A binder at this site on LPXK, the probable mitochondrial tetraacyldisaccharide 4'-kinase of Arabidopsis thaliana, faces mixed chemistry. Hydrophobic side chains lie close to charged ones across helices, loops and a short strand, and any polar group buried while covering them needs a partner to replace the water it loses.

Target: IASSLYGVALQIRRSLYRYSLLQKHRLPVPVISVGNLSWGGNGKTPMVEYISQFLVDSGLTPLILTRGYAGGDEVKMLERHLRGGPVKIGVGANRAATAALFLDKYGCVDSSSLRSFFDLHERAQVWTISEKIGCIILDDGMQHWSLSRDLEIVMLNGLNPWGNGHLMPHGPLREPLLALERADVAVVHHVDLITKQSLRDIENMIQGFKKSIPIFYSKMVPKYLFDVKNARSHVALEALRCASVLCVSAIGSADAFVKSIEMTGAHYVDRLDFSDHHLFEAEDVETMSRRAKGLEHKSNCKPIIVVTEKDYDRDPEILKCLDSYTVLVLCSELQITPILETDVDSFNYTLMKALAAKFYVSS

Starting nanobody: QVQLVESGGGVVQPGRSLRLSCAASGFTFSSYAMGWYRQAPGKQRELVASISSGGSTINYADSVKGRFTISRDNSKNTMYLQMNSLKPEDTAVYYCARVEVYETSGTFEIFDYWGQGTQVTVSS

A model of the two together, with the target as the first chain:
Amino acid sequence: IASSLYGVALQIRRSLYRYSLLQKHRLPVPVISVGNLSWGGNGKTPMVEYISQFLVDSGLTPLILTRGYAGGDEVKMLERHLRGGPVKIGVGANRAATAALFLDKYGCVDSSSLRSFFDLHERAQVWTISEKIGCIILDDGMQHWSLSRDLEIVMLNGLNPWGNGHLMPHGPLREPLLALERADVAVVHHVDLITKQSLRDIENMIQGFKKSIPIFYSKMVPKYLFDVKNARSHVALEALRCASVLCVSAIGSADAFVKSIEMTGAHYVDRLDFSDHHLFEAEDVETMSRRAKGLEHKSNCKPIIVVTEKDYDRDPEILKCLDSYTVLVLCSELQITPILETDVDSFNYTLMKALAAKFYVSS
Amino acid sequence: QVQLVESGGGVVQPGRSLRLSCAASGFTFSSYAMGWYRQAPGKQRELVASISSGGSTINYADSVKGRFTISRDNSKNTMYLQMNSLKPEDTAVYYCARVEVYETSGTFEIFDYWGQGTQVTVSS
């Protein structure tokens, strides 16, 4: 019943925009929306980070807009990854107001300069980066209809793309699947964790709503670790080779985390799984210590404790209480796999071409 | 309608402690970063501390680092300021404020709603 009321509210909002009873704001720079249809594990924030870094490498300064809701502290991970570069991250519930304030403060790249940028980029030139904002990325933007976007990217969790098929609160869907018609690009995340048949089924469902939509694939790839006692440290994955490792996590994808550690070449891997979103307490630290000591006796070497970035960011200080052991945080990045075997840059090219075309096309 | 109500102020001797509370209503508290400001007689309001919506990003004014601790309990819609080792210079009206927009680097914060303030007086 509550899902049905939610569905009616969504339809009312859609109708208000369709009949121009609510205004959409158009911004003076390209706007990319990264969103999803369902809650959980679909790679949205890693994709925002990927696109922002790609734009920086290409010479544009992006502004990321996020609500910072529930995961307001999750934006801290994004900031940590992008620190030292030119990316601006604005946090506010009203995305249009946030955009206006940042554009006023930092300025925006004019349309002639943007046109030149897109022309040069198509020829693989390195463009001198502008300090002015050249592109806006909406983190979790699909349901934020008050801003016009030039590109709608929809992330789908390959492990559970549709949930139970029901809208909130009876299921995880935020919009009906028909909303896929608004997507310009679909990305299936966690493709390394699903069967080829599951992937084909997902593709068929997506194409049932929008036949010609480009579909790309993504996964999380471990890159390095850092010590909880020194967040600026960078430890190569090879440090885990031939080691005894205790994996500790309170996330929804503990199996994927443990598998990532096993693939580093660790000699002995044990695990301590807490429920998703569990906040570590002093008792949990004692449990971690006892488990590590047990592993030490079994493996005859001192284990390394490894946690996820999510678990670290929830309470960085509690993990420092494990004085007797090295505690490392596994840092992973999103990798995008091309559709075509012959073009490894196909997603980036598709992104830039779509932005170039849409930016200069009259409505 | 948005309401922010401060409490816990009072008169204390130097070196003592106080704990301020800010009760929030009329909005989704867990979605907003929050801050404490203070205004001493004859001076402009100054930022004392700020805290992100989830509590993990915290900023302090240099004058209070190591002595004050900001925290929040999103289940109770309440923000706190634990003030230890109080000095006469800390005498001010303390205001709770809601952040409308901020930059994660800490360079840029805009506040849209303010409480009425609570007096803290540190004197012998």
């Amino acid at each position: 019943i509550a899902s049905s009321l939610y569905g009616v509210a969504l339809q009312i909002r859609r109708s208000l925009y369709r009949y121009s009873l609510l205004q959409k704001h158009r911004l003076p720079v390209p706007v990319i929306s990264v969103g999803n249809l369902s809650w959980g594990g679909n790679g949205k924030t890693p994709m925002v980070e990927y696109i922002s870094q790609f734009l920086v490498d290409s010479g544009l300064t992006p502004l990321i807009l996020t609500r910072g809701y529930a995961g307001g502290d999750e934006v801290k991970m994004l900031e940590r990854h992008l620190r030292g570069g030119p990316v601006k991250i604005g946090v506010g519930a009203n995305r249009a107001a946030t955009a206006a304030l940042f554009l006023d403060k930092y300025g925006c790249v004019d349309s002639s300069s943007l046109r030149s940028f897109f022309d040069l980029h198509e020829r693989a030139q390195v463009w001198t980066i502008s300090e002015k904002i050249g592109c806006i990325i909406l983190d979790d933007g699909m349901q934020h209809w008050s801003l016009s976007r030039d590109l709608e990217i929809v992330m789908l969790n390959g492990l559970n793309p549709w949930g139970n098929g029901h809208l909130m609160p009876h299921g995880p869907l935020r919009e009906p699947l028909l909303a896929l018609e608004r997507a310009d690009v679909a990305v299936v995340h966690h493709v390394d964790l699903i069967t080829k048949q599951s992937l084909r089924d997902i593709e068929n469902m997506i194409q049932g709503f929008k036949k010609s939509i480009p579909i790309f694939y993504s996964k999380m790839v471990p890159k390095y670790l850092f010590d909880v006692k020194n967040a600026r440290s960078h430890v190569a994955l090879e440090a885990l080779r031939c080691a005894s490792v205790l994996c500790v996590s309170a996330i929804g994808s503990a199996d994927a985390f443990v598998k990532s550690i096993e693939m580093t070449g660790a000699h002995y891997v044990d695990r301590l799984d807490f429920s998703d979103h569990h906040l570590f307490e002093a008792e949990d630290v004692e449990t971690m210590s006892r488990r590590a000591k047990g592993l030490e006796h079994k493996s005859n070497c001192k284990p390394i404790i490894v946690v996820t970035e999510k678990d670290y960011d929830r309470d960085p200080e509690i993990l420092k209480c494990l004085d007797s052991y090295t505690v490392l945080v596994l840092c992973s990045e999103l990798q995008i796999t091309p559709i075509l075997e012959t073009d490894v840059d196909s997603f980036n090219y598709t992104l830039m071409k779509a932005l170039a075309a849409k930016f200069y096309v009259s409505s | 309608q948005v309401q922010l109500v401060e409490s816990g102020g009072g008169v204390v001797q130097p070196g003592r402690s106080l704990r301020l509370s800010c009760a929030a209503s009329g909005f989704t508290f867990s979605s907003y970063a929050m801050g404490w400001y203070r205004q001493a007689p004859g001076k402009q309001r100054e930022l004392v501390a700020s805290i992100s919506s989830g509590g993990s990003t915290i900023n302090y004014a240099d004058s209070v680092k190591g002595r004050f601790t900001i925290s929040r309990d999103n289940s109770k819609n309440t923000m706190y300021l634990q003030m230890n080792s109080l000095k006469p210079e800390d005498t001010a009206v303390y205001y709770c404020a809601r952040v409308e927009v901020y930059e994660t680097s800490g360079t840029f914060e805009i506040f849209d709603y303010w409480g009425q303030g609570t007096q803290v007086t540190v004197s012998s």

All structures and binding outcomes here are computational predictions, with no experiments behind them. Numbering is sequential along each chain and follows no antibody scheme. Substitutions are always in the binder, and each mutant is built on the running best.

The first mutant is Gly54→Arg/Val101→Leu/Glu103→Tyr/Thr104→Arg. Gly54 in CDR2 has no stable contact. In CDR3, Val101 rests on target Thr98, Leu101 and Phe102; Glu103 lies against target Phe102 and Tyr106, hydrogen-bonding to the latter; and Thr104 touches target Val75, Glu79 and Ile89, pairing backbones with Ile89. Predicted binding worsens sharply. The binder can no longer be placed reliably, so there are no new contacts to read. Enlarging three interface residues may crowd CDR3, but none can be singled out.

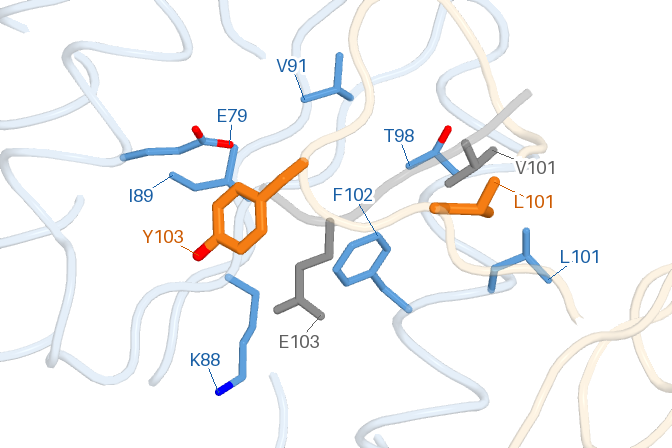
Glu103→Tyr and Val101→Leu, with old side chains gray, new ones orange, and target residues including Ile89, Leu101 and Phe102 blue. The close-ups each come from a single predicted structure, whose polar contacts are dashed; the text goes by what most predictions agree on, which may be fewer bonds.

Glu103→Asp/Thr107→Ser/Phe108→Trp/Ile110→Val shortens the acid facing target Tyr106 and changes three more CDR3 positions. Phe108 sits on target Leu101, Phe102 and Lys105, while Thr107 grazes that lysine and Ile110 that leucine. Modeling suggests a slight gain in affinity, making this the running best. Trp108 adds packing and a hydrogen bond to target Tyr106, and Val110 settles on target Leu101. Asp103 keeps its hydrogen bond but stops packing against the tyrosine, and Ser107 has no lasting contact. The added packing may outweigh these losses.

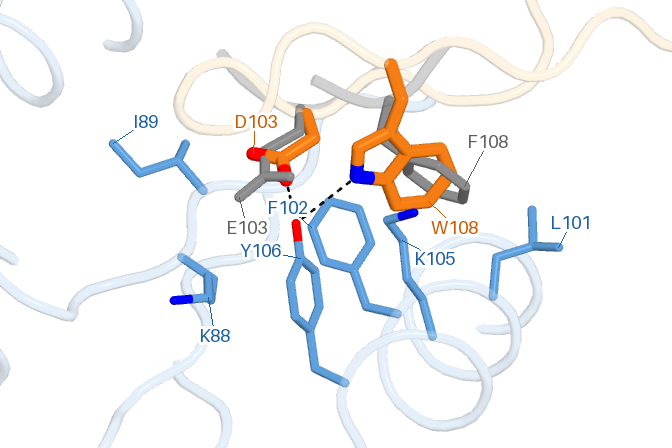
Phe108→Trp and Glu103→Asp beside target Leu101, Phe102, Lys105 and Tyr106.

In Ser31→Asp/Glu100→Gln/Tyr102→Trp/Asp103→Glu, the outgoing Ser31 of CDR1 hydrogen-bonds to target Arg67, Glu100 skims target Leu101 and nearby residues, and Tyr102 packs and pairs backbones with target Val91. The variant shows essentially unchanged predicted binding and is set aside. Asp31 forms a salt bridge with the arginine, Gln100 leans on the leucine, and Trp102 keeps the pairing. Glu103 regains packing on target Tyr106 as Trp108 loses its hold there, so gains and losses may cancel.

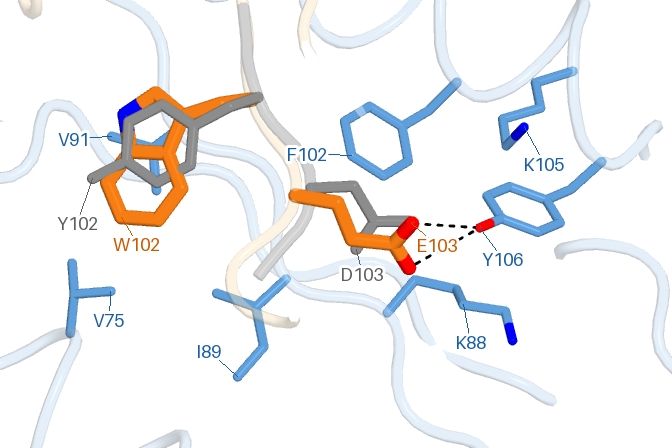
Tyr102→Trp and Asp103→Glu with target Val91, Phe102 and Tyr106.

Tyr102→Trp/Asp103→Glu/Trp108→Tyr replaces the partner of target Val91 and both residues hydrogen-bonded to target Tyr106. With these in the sequence, affinity is expected to be lower. Trp102 and Glu103 make the same contacts as in the previous mutant, while Tyr108 covers target Leu101, Phe102 and Lys105 without a hydrogen bond. An unsatisfied hydroxyl could be part of the cost.

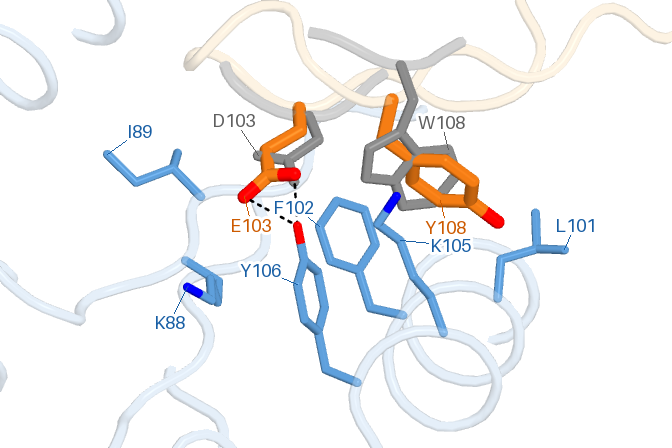
Trp108→Tyr and Asp103→Glu near target Leu101, Phe102, Lys105 and Tyr106.

Ser56→Asp/Asp103→Glu combines the longer acid with a change in CDR2, where Ser56 hydrogen-bonds to the backbone of target Gly71 and, through its own backbone, to target Lys76. Predicted affinity stays about the same. Asp56 touches target Gly71 and bonds to the backbone of target Gly72, while Glu103 again packs on target Tyr106 as Trp108 lets go. This looks like an even exchange.

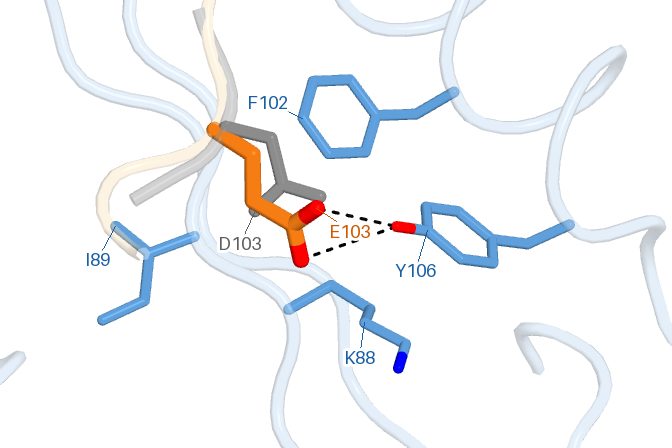
Asp103→Glu with target Lys88, Ile89, Phe102 and Tyr106.

Ser56→Asp/Glu100→Gln/Asp103→Glu repeats that pair and neutralizes the acid skimming target Leu101. In the model it performs on par with the running best. Gln100 packs against the leucine, Asp56 hydrogen-bonds to target Gly72 and Lys76, and Trp108 keeps its contacts. The contacts do not explain why the extra packing brings no gain.

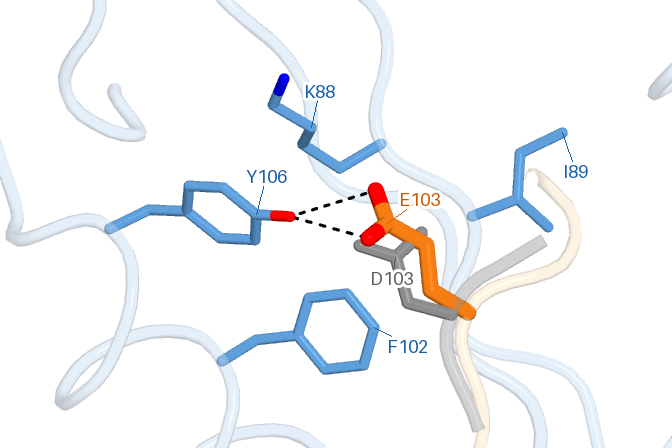
Asp103→Glu shown against target Phe102 and Tyr106.

Ser56→Asp/Glu100→Gln/Asp103→Glu/Trp108→Tyr makes the same three substitutions and also replaces the indole bonded to target Tyr106. Computed binding improves, and all four are carried forward. Tyr108 now hydrogen-bonds to the backbone of target Leu101 while lying on target Leu101, Phe102 and Lys105; Asp56 only brushes target Lys76. Tyr108 is the sole difference from the previous mutant, yet it also appeared in one that fared worse. Its value probably depends on surroundings that let its hydroxyl find a partner.

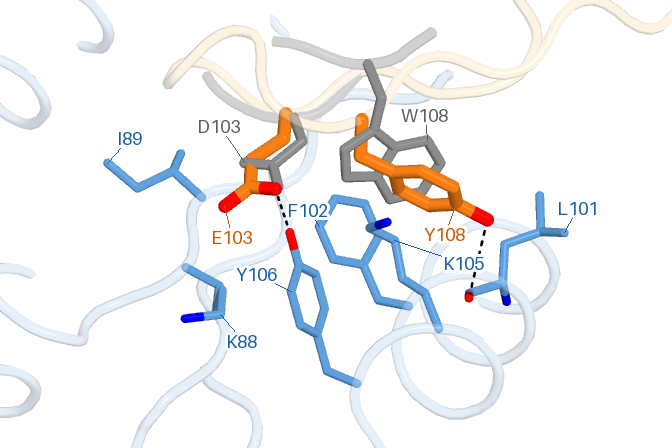
Trp108→Tyr and Asp103→Glu alongside target Leu101, Phe102, Lys105 and Tyr106.

Tyr102→Trp alone enlarges the ring resting on target Val91. Modeling suggests the binder retains its affinity, and the running best stands. Trp102 has the same packing and backbone hydrogen bond, so either ring seems adequate for what is partly a main-chain interaction.

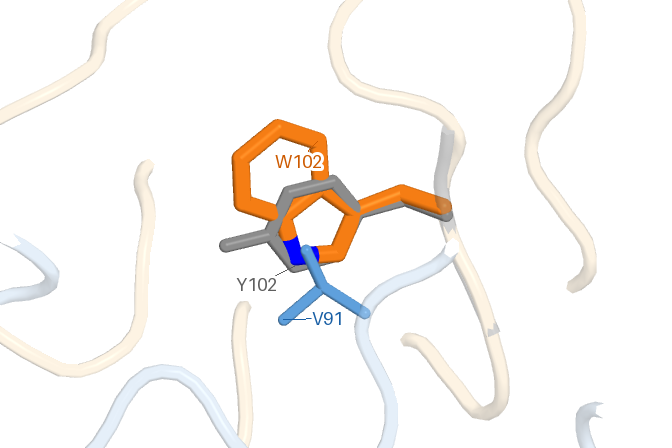
Tyr102→Trp beside target Val91.

Asp56→Ser/Ser107→Lys changes two peripheral residues, the first brushing target Lys76 and the second target Lys105 and Tyr106. The variant shows much the same predicted binding. Ser56 hydrogen-bonds to target Lys76, and Lys107 stays marginal. An exposed hydrogen bond competes with water, which may be why it adds little.

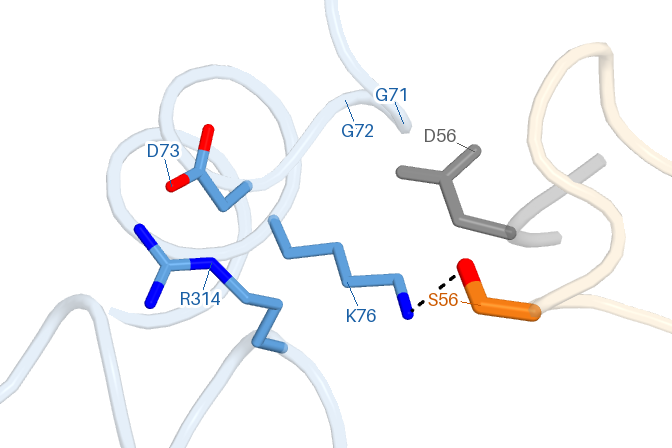
Asp56→Ser near target Gly71, Gly72, Asp73 and Lys76.

Asp56→Ser/Thr104→Ile/Ser107→Lys additionally replaces the threonine lying on target Glu79 and Ile89. Once these are in place, expected affinity is slightly lower. Ile104 keeps the backbone pairing and also reaches target Val75, while Ser56 bonds to target Asp73. Comparison with the previous mutant points to the isoleucine, perhaps because a hydroxyl suits the neighboring target Glu79 better than extra hydrocarbon does.

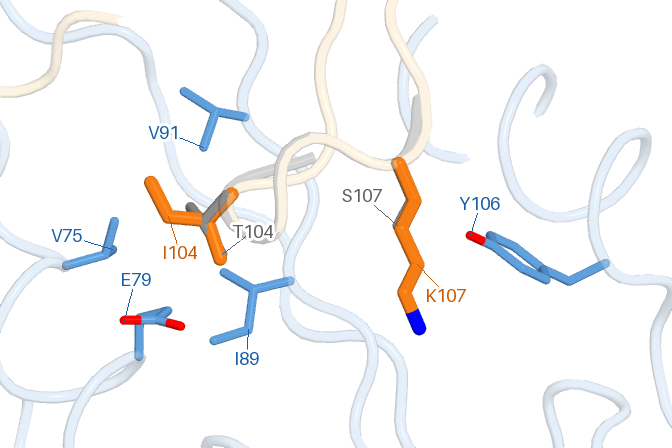
Thr104→Ile and Ser107→Lys with target Val75, Glu79, Ile89 and Tyr106.

Thr57→Trp/Tyr102→Trp alters the ring on target Val91 and a CDR2 threonine that hardly reaches target Lys76. Predicted affinity goes up, and both substitutions enter the running best. Trp57 spreads over target Val75, Lys76 and Glu79, while Trp102 preserves the old contacts. Since Trp102 alone was neutral, Trp57 likely supplies the gain. An indole can cover both a valine and the aliphatic stems of charged residues on this helix.

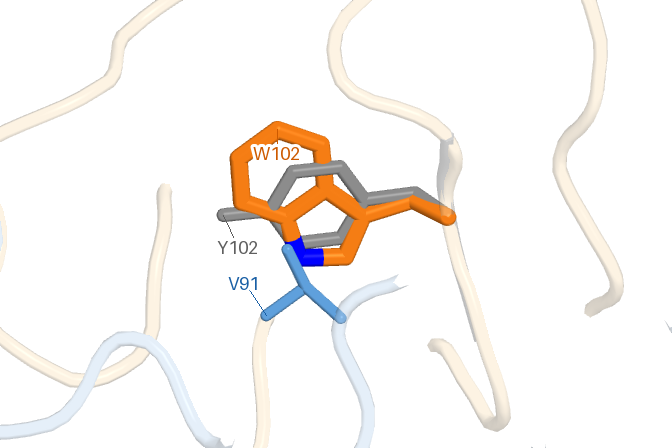
Tyr102→Trp shown with target Val91.

Ser31→Asp/Gly35→Ser/Gln100→Lys replaces a serine grazing target Arg67 and Ala93, a glycine with no regular contact, and the glutamine on target Leu101. It is predicted to perform about as well as the running best and is not kept. Asp31 makes a salt bridge to the arginine and Lys100 stays on the leucine, but Val101 loses target Phe102, possibly offsetting the new charge pair.

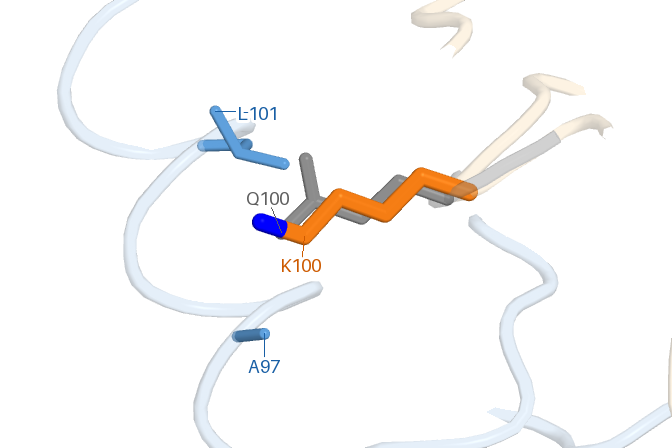
Gln100→Lys next to target Ala97 and Leu101.

Ser50→Phe enlarges a CDR2 residue that has no persistent target contact. Modeled binding holds. Phe50 does not engage the target either, which probably explains the indifference, although Val110 slips off target Leu101. Ser50 stays.

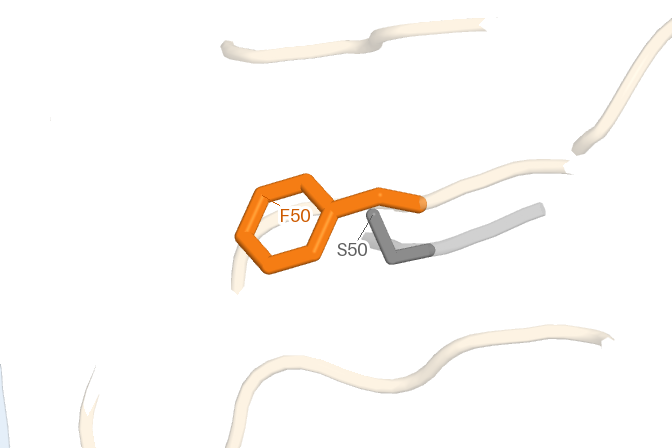
Ser50→Phe, with no target residue near enough to draw.

Ser31→Glu/Ser107→Lys changes the serines lightly touching target Arg67 and Ala93, and target Lys105 and Tyr106, respectively. Modeling suggests affinity is merely retained. Glu31 forms a salt bridge with the arginine, and Lys107 just grazes the tyrosine. A salt bridge here apparently does not guarantee a gain.

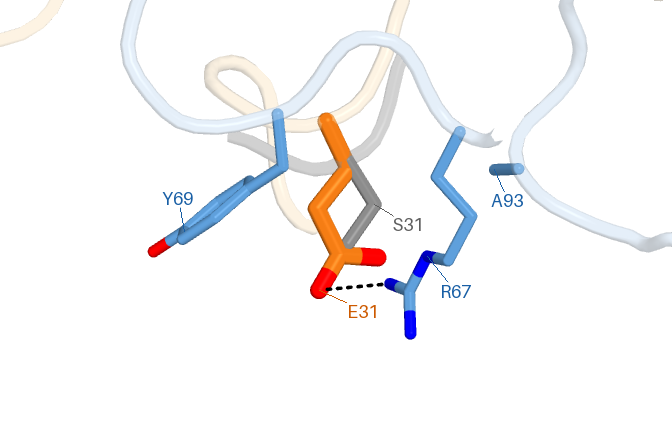
Ser31→Glu with target Arg67, Tyr69 and Ala93.

Ser107→Phe puts a ring at that same fringe beside target Lys105 and Tyr106. The variant shows no real change in computed binding. Phe107 only skims the tyrosine, suggesting that this position buries little of its side chain.

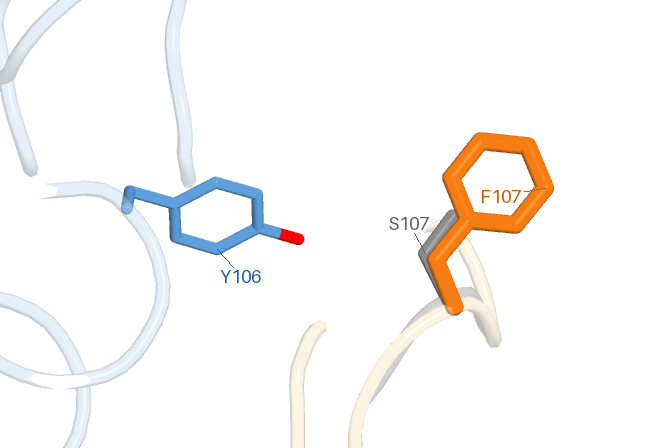
Ser107→Phe near target Tyr106.

Ser31→Asp/Gly35→Ser revisits the serine near target Arg67 and the noncontacting glycine, leaving Gln100 in place. With this pair, expected affinity is slightly higher, and it becomes the running best. Asp31 forms the salt bridge, while Ser35 stays clear of the target. The charge pair is a plausible cause, though an indirect effect of Ser35 cannot be excluded. The same pair was neutral alongside Lys100, which mildly favors glutamine there.

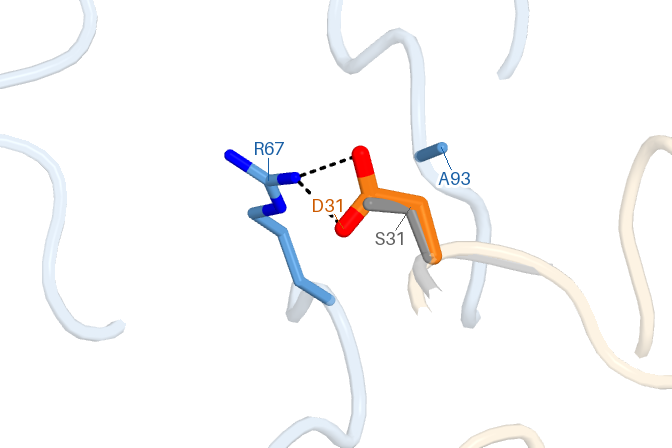
Ser31→Asp beside target Arg67 and Ala93.

Trp57→Asn/Glu103→Tyr replaces the indole on target Val75, Lys76 and Glu79 and the acid on target Phe102 and Tyr106. Predicted affinity drops steeply, and no reliable bound arrangement emerges. Both mutants containing Tyr103 fare this way, whereas a small threonine at binder position 57 was tolerated. That makes the tyrosine the stronger suspect, though it is never tested alone.

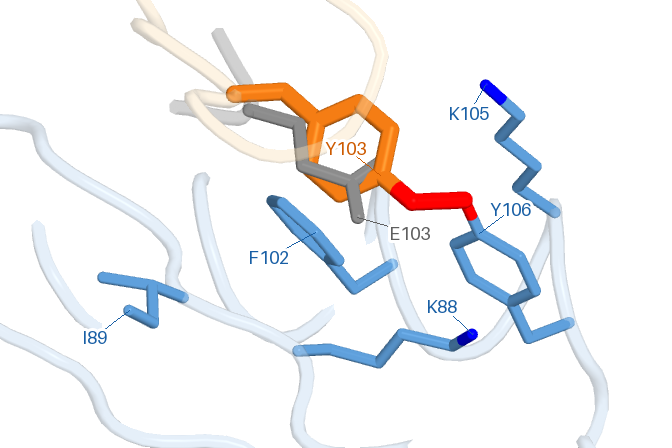
Glu103→Tyr among target Lys88, Ile89, Phe102 and Tyr106.

The overall best is therefore the design that gained Ser31→Asp/Gly35→Ser. It has a confidently modeled interface and is predicted to bind far better than the start, from which it differs by Ser31→Asp/Gly35→Ser/Ser56→Asp/Thr57→Trp/Glu100→Gln/Tyr102→Trp/Thr107→Ser/Phe108→Tyr/Ile110→Val.

Final sequence: QVQLVESGGGVVQPGRSLRLSCAASGFTFSDYAMSWYRQAPGKQRELVASISSGGDWINYADSVKGRFTISRDNSKNTMYLQMNSLKPEDTAVYYCARVQVWETSGSYEVFDYWGQGTQVTVSS

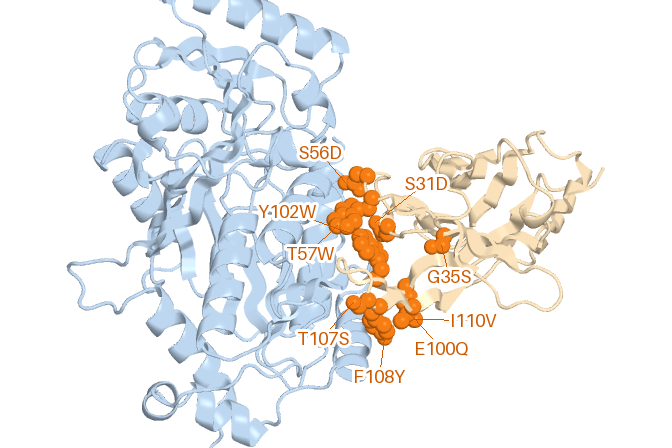
The whole final complex, with the target pale blue, the binder pale orange and side chains that differ from the start as orange spheres.

The predictions favor a CDR3 that pairs its backbone with target Ile89 and Val91 while covering the helix around target Leu101 and Phe102. On the binder, that means a compact valine at 101, tyrosine or tryptophan at 102, an acid at 103 to hydrogen-bond with target Tyr106, and threonine at 104. Position 108 does best as an aromatic whose polar group finds a partner, with binder Gln100 and Val110 completing the packing.

Outside CDR3, they favor tryptophan at binder position 57 and, more weakly, Asp31 facing target Arg67, accompanied by binder Ser35. Binder positions 50, 56 and 107 appear to offer little. The models argue against tyrosine at 103, enlarging several central CDR3 residues at once and, mildly, isoleucine at 104.